# Minibinder design against Vibrio FlaI

The starting design was a 79-residue helical minibinder, modelled with its fourth helix lying along the helices of the Vibrio flagellar rod protein FlaI and its third helix adding contacts alongside. All structures and effects on binding described here are a prediction model's presumably reasonable guesses, not measurements.

Target sequence: MITDSNVAAMNEIRDIDHQIKGILQTNDFNAEDIIELVDKRERILQNILNYIKENPSFAESDDWLSLVEQTKQIVTLMQSETMKIGSTLKKYRYGNKSVQQYKKFL

Starting design: KKKKKKKKKKSGGLSEEEIERRAKRIIDLIKKESNPEVKFKYLKQLLDLVDDENPVKRFEMLIVVQKLQVRLLIMMKNQ

Early in helix 4, binder F59 rested on a hydrophobic patch formed by target L45, L49, W64, V68 and T71. Midway along, binder Q66, Q69 and V70 faced target I35, V38, V75 and M78, while at the far end binder L73 and K77 met target F29. From helix 3, binder F40 covered target Q79, T82 and M83. Salt bridges joined binder D51 to target K72 and binder K67 to target E42.

Each trial applied several changes to the incumbent, the best binder so far.

## Trial 1: V65I+K67H+L73Q

Binder V65 grazed target V75, K67 paired with target E42, and L73 leaned on target F29. When introduced into this binder, V65I+K67H+L73Q impaired predicted binding.

Binder H67 hydrogen-bonded to target D39 and E42, Q73 to target T82 and the M78 backbone, and I65 remained peripheral. The new bonds may not have repaid the loss of the salt bridge and leucine's nonpolar contact.

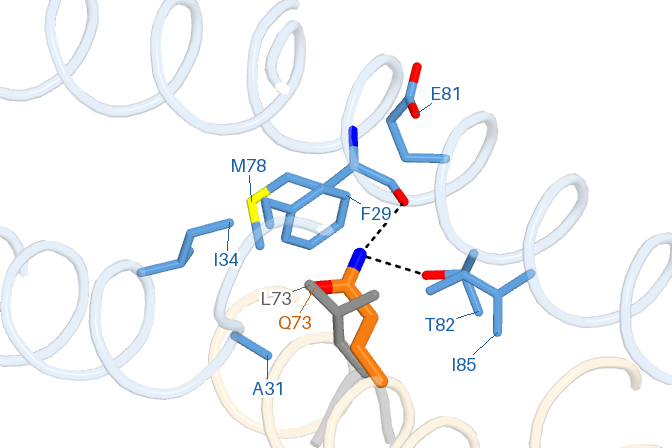
L73Q near target F29, M78, T82 and I85, with the old side chain gray, the new one orange and target residues blue. These views use one predicted model apiece and draw its polar contacts as dashes; the discussion ignores those that don't recur across predictions.

## Trial 2: N35L+Q66F+Q69M+M76L

Consider N35L+Q66F+Q69M+M76L. Binder N35 lay off the interface, Q66 touched target V38 and M78, Q69 hydrogen-bonded to the target V75 backbone, and M76 met target T82 and G86. Relative to the incumbent, predicted affinity was greatly lowered.

Binder F66 spread across target V38, R41, I74, V75 and M78, M69 made no hydrogen bond, and L76 moved to target I85. The pose shifted, perhaps to accommodate the bulky ring.

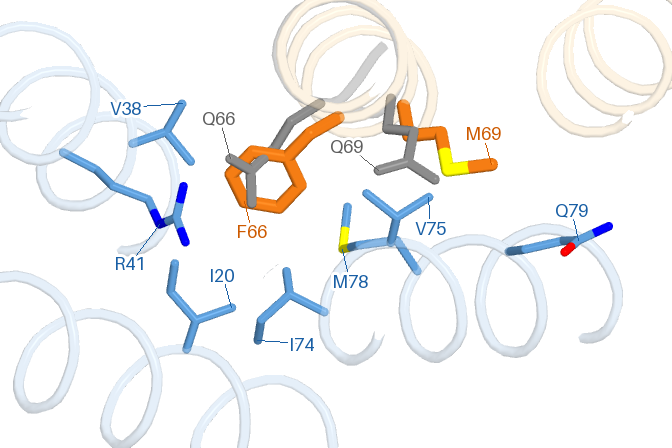
Q66F+Q69M among target V38, R41, V75, M78 and Q79.

## Trial 3: E37D+K67L+K77F+N78L

Binder E37 touched target K90, K67 paired with target E42, and K77 lay against target F29 and I85; N78 had no regular partner. Judged against the incumbent, this variant's modelled hold on the target was far looser.

The binder could not be placed reliably, so contacts offered no explanation. Replacing two lysines near acidic target residues with hydrophobic side chains may have contributed.

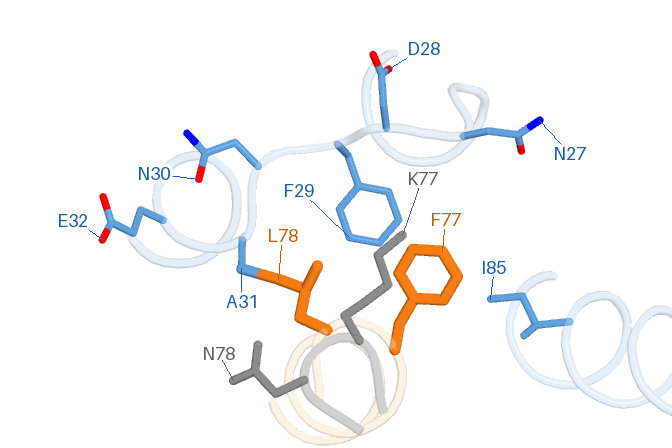
K77F+N78L beside target D28, F29, E32 and I85.

## Trial 4: F40Y+L72D+L73F

Binder F40 covered target Q79, T82 and M83, L72 touched target T82, and L73 met target F29. In the F40Y+L72D+L73F variant, predicted recognition of the target was poorer than in the incumbent.

Binder F73 reached a wider patch, including target L24, M78 and I85, but the pose moved. Binder Y40 kept only target Q79, and D72 scarcely reached target T82. Those losses may have outweighed the added packing.

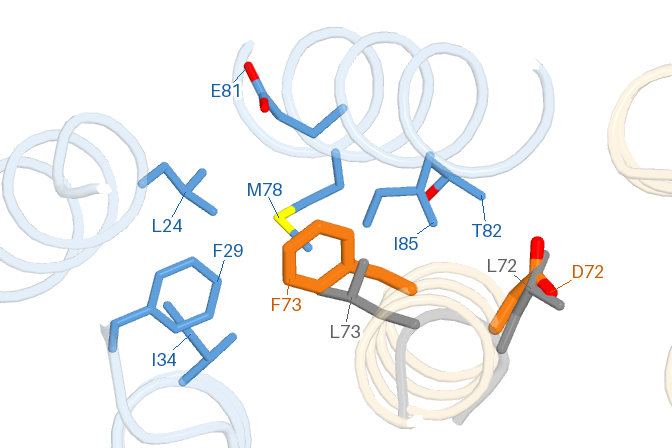
L72D+L73F near target L24, F29, M78 and T82.

## Trial 5: D51Q+K67M+Q69R+V70A

Binder D51 and K67 formed the salt bridges to target K72 and E42, Q69 lay on target V75 and M78, and V70 on target I35 and V38. With D51Q+K67M+Q69R+V70A, predicted binding went down sharply.

No trustworthy pose emerged. Removing both charge pairs while shrinking a central hydrophobic side chain was a plausible cause, though no contacts could confirm it.

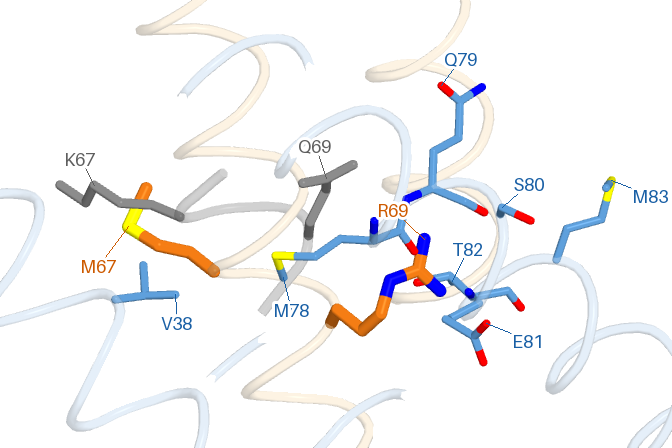
K67M+Q69R, with the variant laid onto the earlier design's pose, near target V38, M78, Q79 and T82.

## Trial 6: L73R+I74L+K77M+Q79E

Binder L73 and K77 shared target F29, I74 touched target A31 and I35, and the binder's own Q79 made no lasting contact. The variant's computed affinity, set against the incumbent, came out far behind.

Its placement was too uncertain to read contacts from. Arginine's charge may have been poorly suited to the largely nonpolar surroundings of target F29.

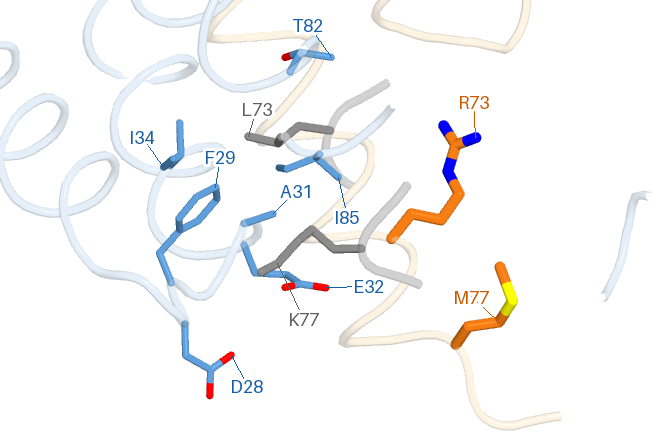
L73R+K77M, with the variant laid onto the earlier design's pose, near target D28, F29, T82 and I85.

## Trial 7: L47T+K67R

Binder L47 rested on target V75, and K67 paired with target E42. When introduced into this binder, L47T+K67R improved predicted binding, and the variant became the incumbent.

Binder T47 hydrogen-bonded to target Q79, while R67 kept the salt bridge. Nearby, binder Q66 gained a hydrogen bond to target R41, and Q69 moved from target V75 toward target Q79. Either threonine's hydroxyl or arginine's broader charged group could have helped.

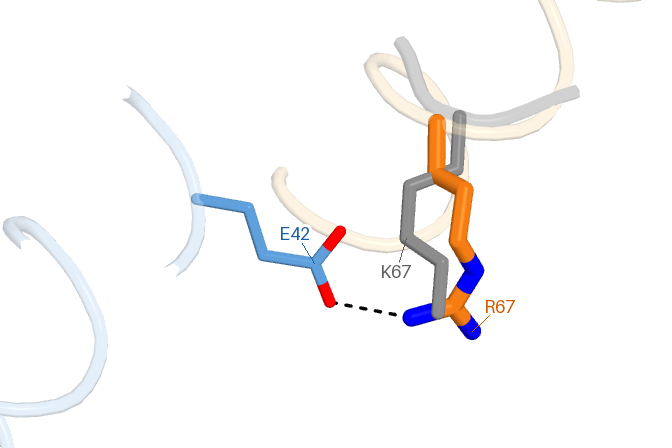
K67R opposite target E42.

## Trial 8: Q66I+V70L

Consider Q66I+V70L. Binder Q66 touched target V38 and hydrogen-bonded to target R41, while V70 sat among target I34, I35, V38 and M78. Predicted affinity was neither appreciably raised nor lowered, so the incumbent stayed.

Binder I66 lay against target V38, I74, V75 and M78, and L70 kept valine's partners. Added hydrophobic packing may have roughly balanced the lost hydrogen bond.

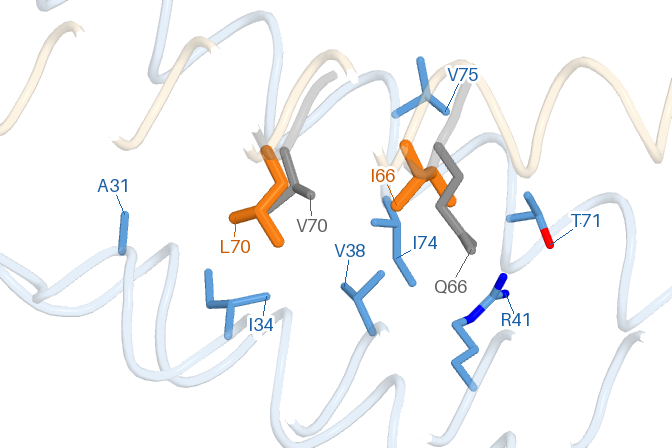
Q66I+V70L among target I34, V38, R41, I74 and V75.

## Trial 9: L62Q+V70Y

Binder L62 lay on target T71 and K72, and V70 occupied the patch around target I34 and V38. Judged against the incumbent, the L62Q+V70Y variant's predicted hold was much looser.

Binder Q62 hydrogen-bonded to the target V68 backbone and Y70 to target D39, but binder F59 lost target V68 and T71, and D51 lost its salt bridge. The polar groups and tyrosine's bulk probably disturbed the neighbouring fit.

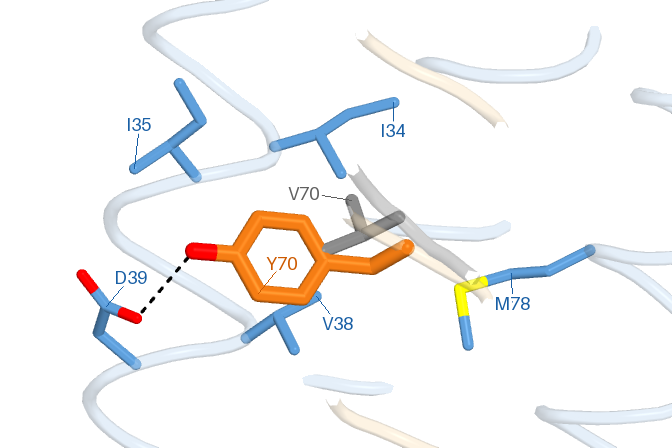
V70Y near target I34, I35, V38, D39 and M78.

## Trial 10: T47D+D51Y+L62V

Binder T47 hydrogen-bonded to target Q79, D51 paired with target K72, and L62 touched target T71 and K72. In this variant, modelled recognition of the target was far poorer than in the incumbent.

Binder D47 only brushed the target, Y51 exchanged the salt bridge for packing and a backbone hydrogen bond at target K72, and V62 retained just target T71. The polar losses and reduced packing may have compounded each other.

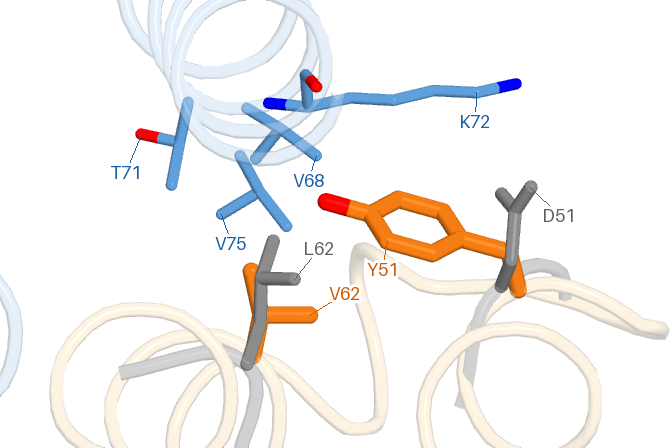
D51Y+L62V beside target V68, T71, K72 and V75.

## Trial 11: F40L+L73M

Binder F40 covered target Q79, T82 and M83, and L73 touched target F29, E81 and T82. With F40L+L73M, predicted binding went down.

Binder L40 kept the same partners, while M73 settled among target L24, F29, I34 and M78. The contacts did not readily explain the decline, although leucine may have covered its patch less fully than a flat ring.

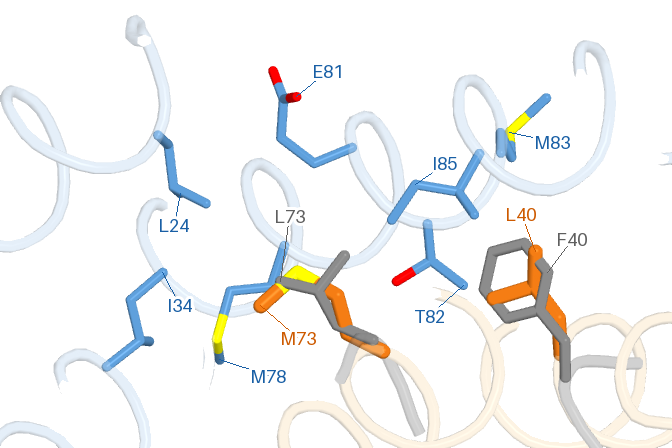
F40L+L73M near target L24, I34, M78, T82 and M83.

## Trial 12: F40D+I74Y+K77I

Binder F40 lay over target Q79, T82 and M83, I74 against target A31, I34 and I35, and K77 on target F29. The variant's expected affinity came out far behind the incumbent's.

Binder D40 kept only target M83 and Y74 only target I35, while I77 touched target F29 and A31. A short, charged aspartate probably could not replace the ring, and tyrosine may have fitted isoleucine's site poorly.

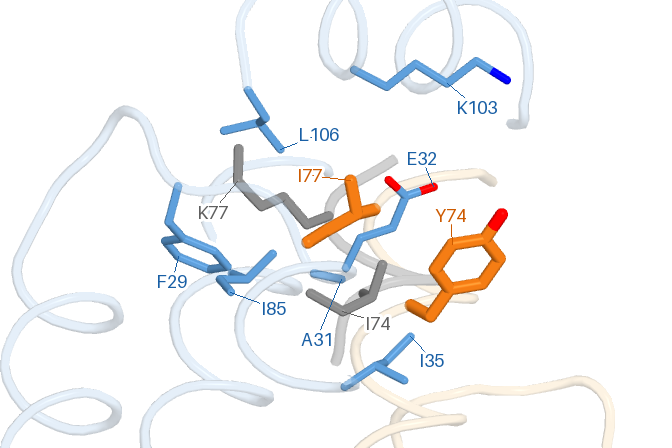
I74Y+K77I near target F29, A31, E32 and I35.

## Trial 13: F40M+R67K+K77R

Binder F40 spanned target Q79, T82 and M83, R67 paired with target E42, and K77 touched target F29. When introduced into this binder, F40M+R67K+K77R severely impaired predicted binding.

Binder R77 gained a salt bridge to target D28, but K67 hardly reached target E42 and M40 lost target Q79. The new charge pair apparently could not make up for weakening established contacts.

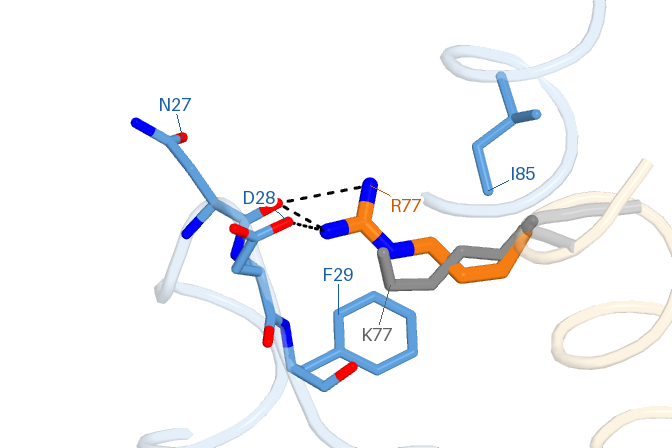
K77R beside target N27, D28, F29 and I85.

## Trial 14: E18Q+F59M+Q66I

Consider E18Q+F59M+Q66I. Binder E18 was off the interface, F59 occupied the patch around target W64, and Q66 met target V38 and R41. Relative to the incumbent, predicted affinity was raised, and all three changes were carried forward.

Binder M59 nestled among target L45, W64, L67, V68 and T71, and I66 met target V38, V75 and M78. Binder P55 and R58 gained contacts, although D51 lost its salt bridge. Flexible methionine may have let this end of the helix seat better, but no variant isolated its effect.

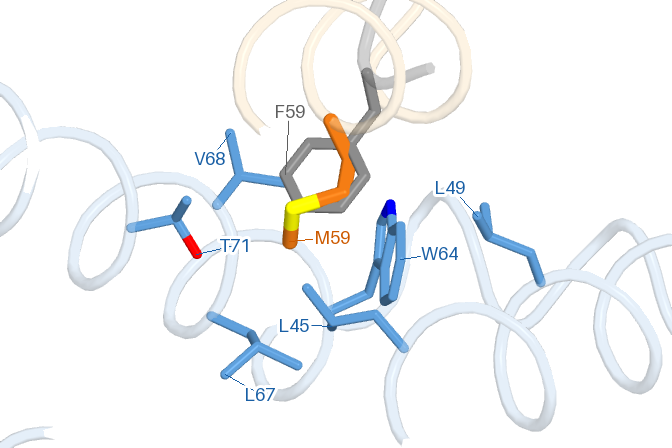
F59M among target L45, L49, W64, L67, V68 and T71.

## Trial 15: P55A+M59D+I66V+I74M

Binder P55 and M59 sat around target W64, I66 on target V38, V75 and M78, and I74 on target A31 and I35. Judged against the incumbent, this variant's computed hold was far looser.

The binder adopted a different pose, in which none of the changed residues consistently touched the target. The cost of burying aspartate in the hydrophobic patch was a likely contributor.

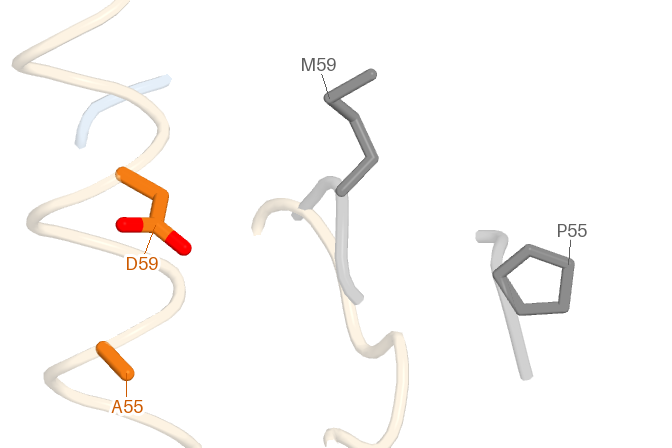
P55A+M59D, with the old binder laid onto the new pose and no target residue close enough to be drawn.

## Trial 16: E16D+D28K+V65T+Q69M

Binder E16 and D28 lay outside the interface, V65 touched target V75, and Q69 hydrogen-bonded to target Q79 and T82. In this variant, predicted recognition was much poorer than in the incumbent.

Binder T65 and M69 preserved the packing partners, but methionine could not make glutamine's hydrogen bonds. That loss may have mattered most, though effects of the helix 2 changes could not be excluded.

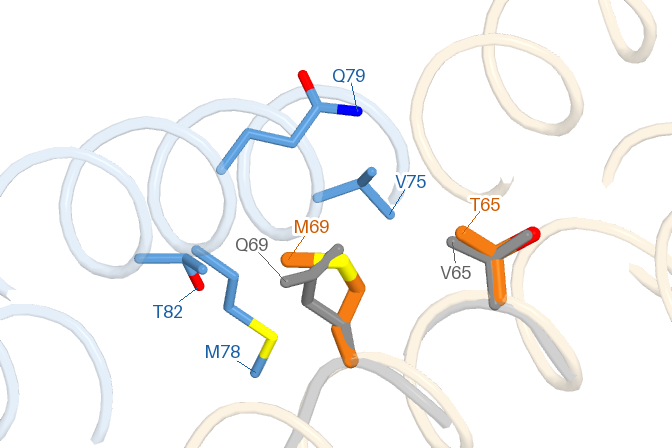
V65T+Q69M near target V75, M78, Q79 and T82.

## Trial 17: K4S+R58L+V65I+V70L

Binder K4 had no regular partner, R58 touched target V68, V65 met target V75, and V70 sat on target I34, V38 and M78. With K4S+R58L+V65I+V70L, predicted binding went up, giving a new incumbent.

Binder L58 and I65 kept their predecessors' partners, and L70 added target I35. Binder I66 reached target I74, and D51 regained its salt bridge. Aliphatic side chains probably filled this nonpolar surface better, although V65I and V70L had each appeared earlier in combinations that brought no gain.

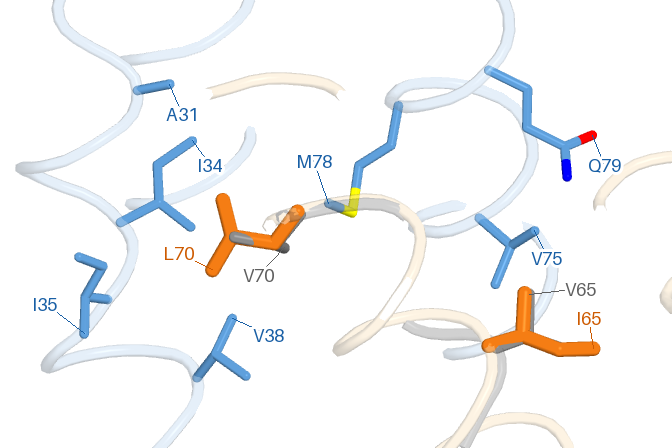
V65I+V70L among target I34, I35, V38, V75 and M78.

## Trial 18: F40L+P55W+M76S+N78K

Binder F40 covered target Q79, T82 and M83, P55 touched target L65, M76 spanned target T82, I85 and L89, and N78 grazed target E32. The variant's predicted affinity, set against the incumbent, came out far behind.

Binder L40 kept the same partners, W55 added target V68, and K78 formed a salt bridge with target E32. However, binder S76 retained only target I85, and I66 lost target I74 and M78. The thinner packing probably outweighed the gains.

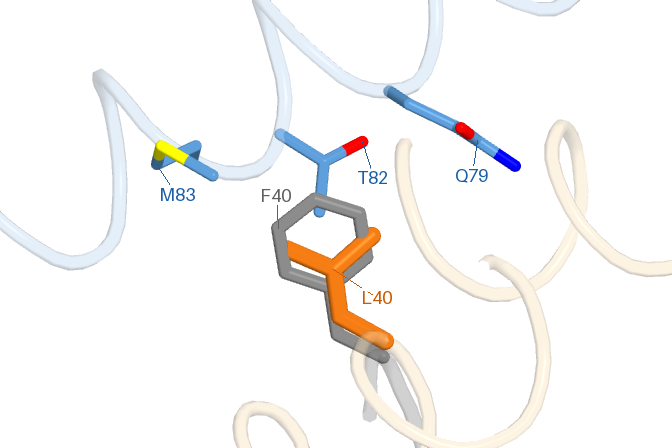
F40L against target Q79, T82 and M83.

## The best design and what FlaI wants from a binder

The best design came from trial 17 and carried K4S+E18Q+L47T+R58L+F59M+V65I+Q66I+K67R+V70L. It was predicted to bind far better than the start, with a confidently modelled interface.

Final design: KKKSKKKKKKSGGLSEEQIERRAKRIIDLIKKESNPEVKFKYLKQLTDLVDDENPVKLMEMLIVIIRLQLRLLIMMKNQ

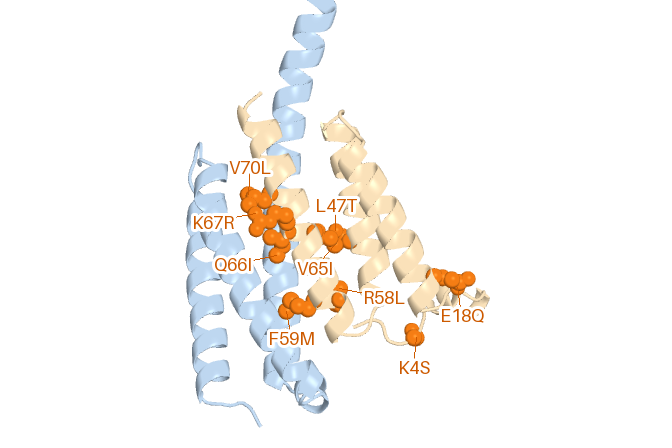
The whole final complex, with the target pale blue, the binder pale orange and side chains that differ from the start as orange spheres.

Because changes always came in groups, preferences at single positions remain inferences. The predictions favored a nonpolar, non-aromatic stripe along binder helix 4: methionine at 59 beside target W64, leucines at 58 and 62, isoleucines at 65 and 66 over target V75, and leucine at 70 against target I35, V38 and M78. They also favored keeping binder F40, L73, I74, M76 and K77, since every variant replacing one of them fared worse.

Around that stripe, the predictions favored polar side chains with specific partners: binder T47 and Q69 hydrogen-bonding to target Q79, R67 pairing with target D39 and E42, and, less consistently, D51 pairing with target K72.

They disfavored combinations that put aspartate at binder positions 40, 59 or 72, placed aromatic rings at 66, 70 or 74, removed the positive charge at 67, or gave up glutamine at 69. New salt bridges at the rim did not rescue predicted binding when established contacts weakened elsewhere.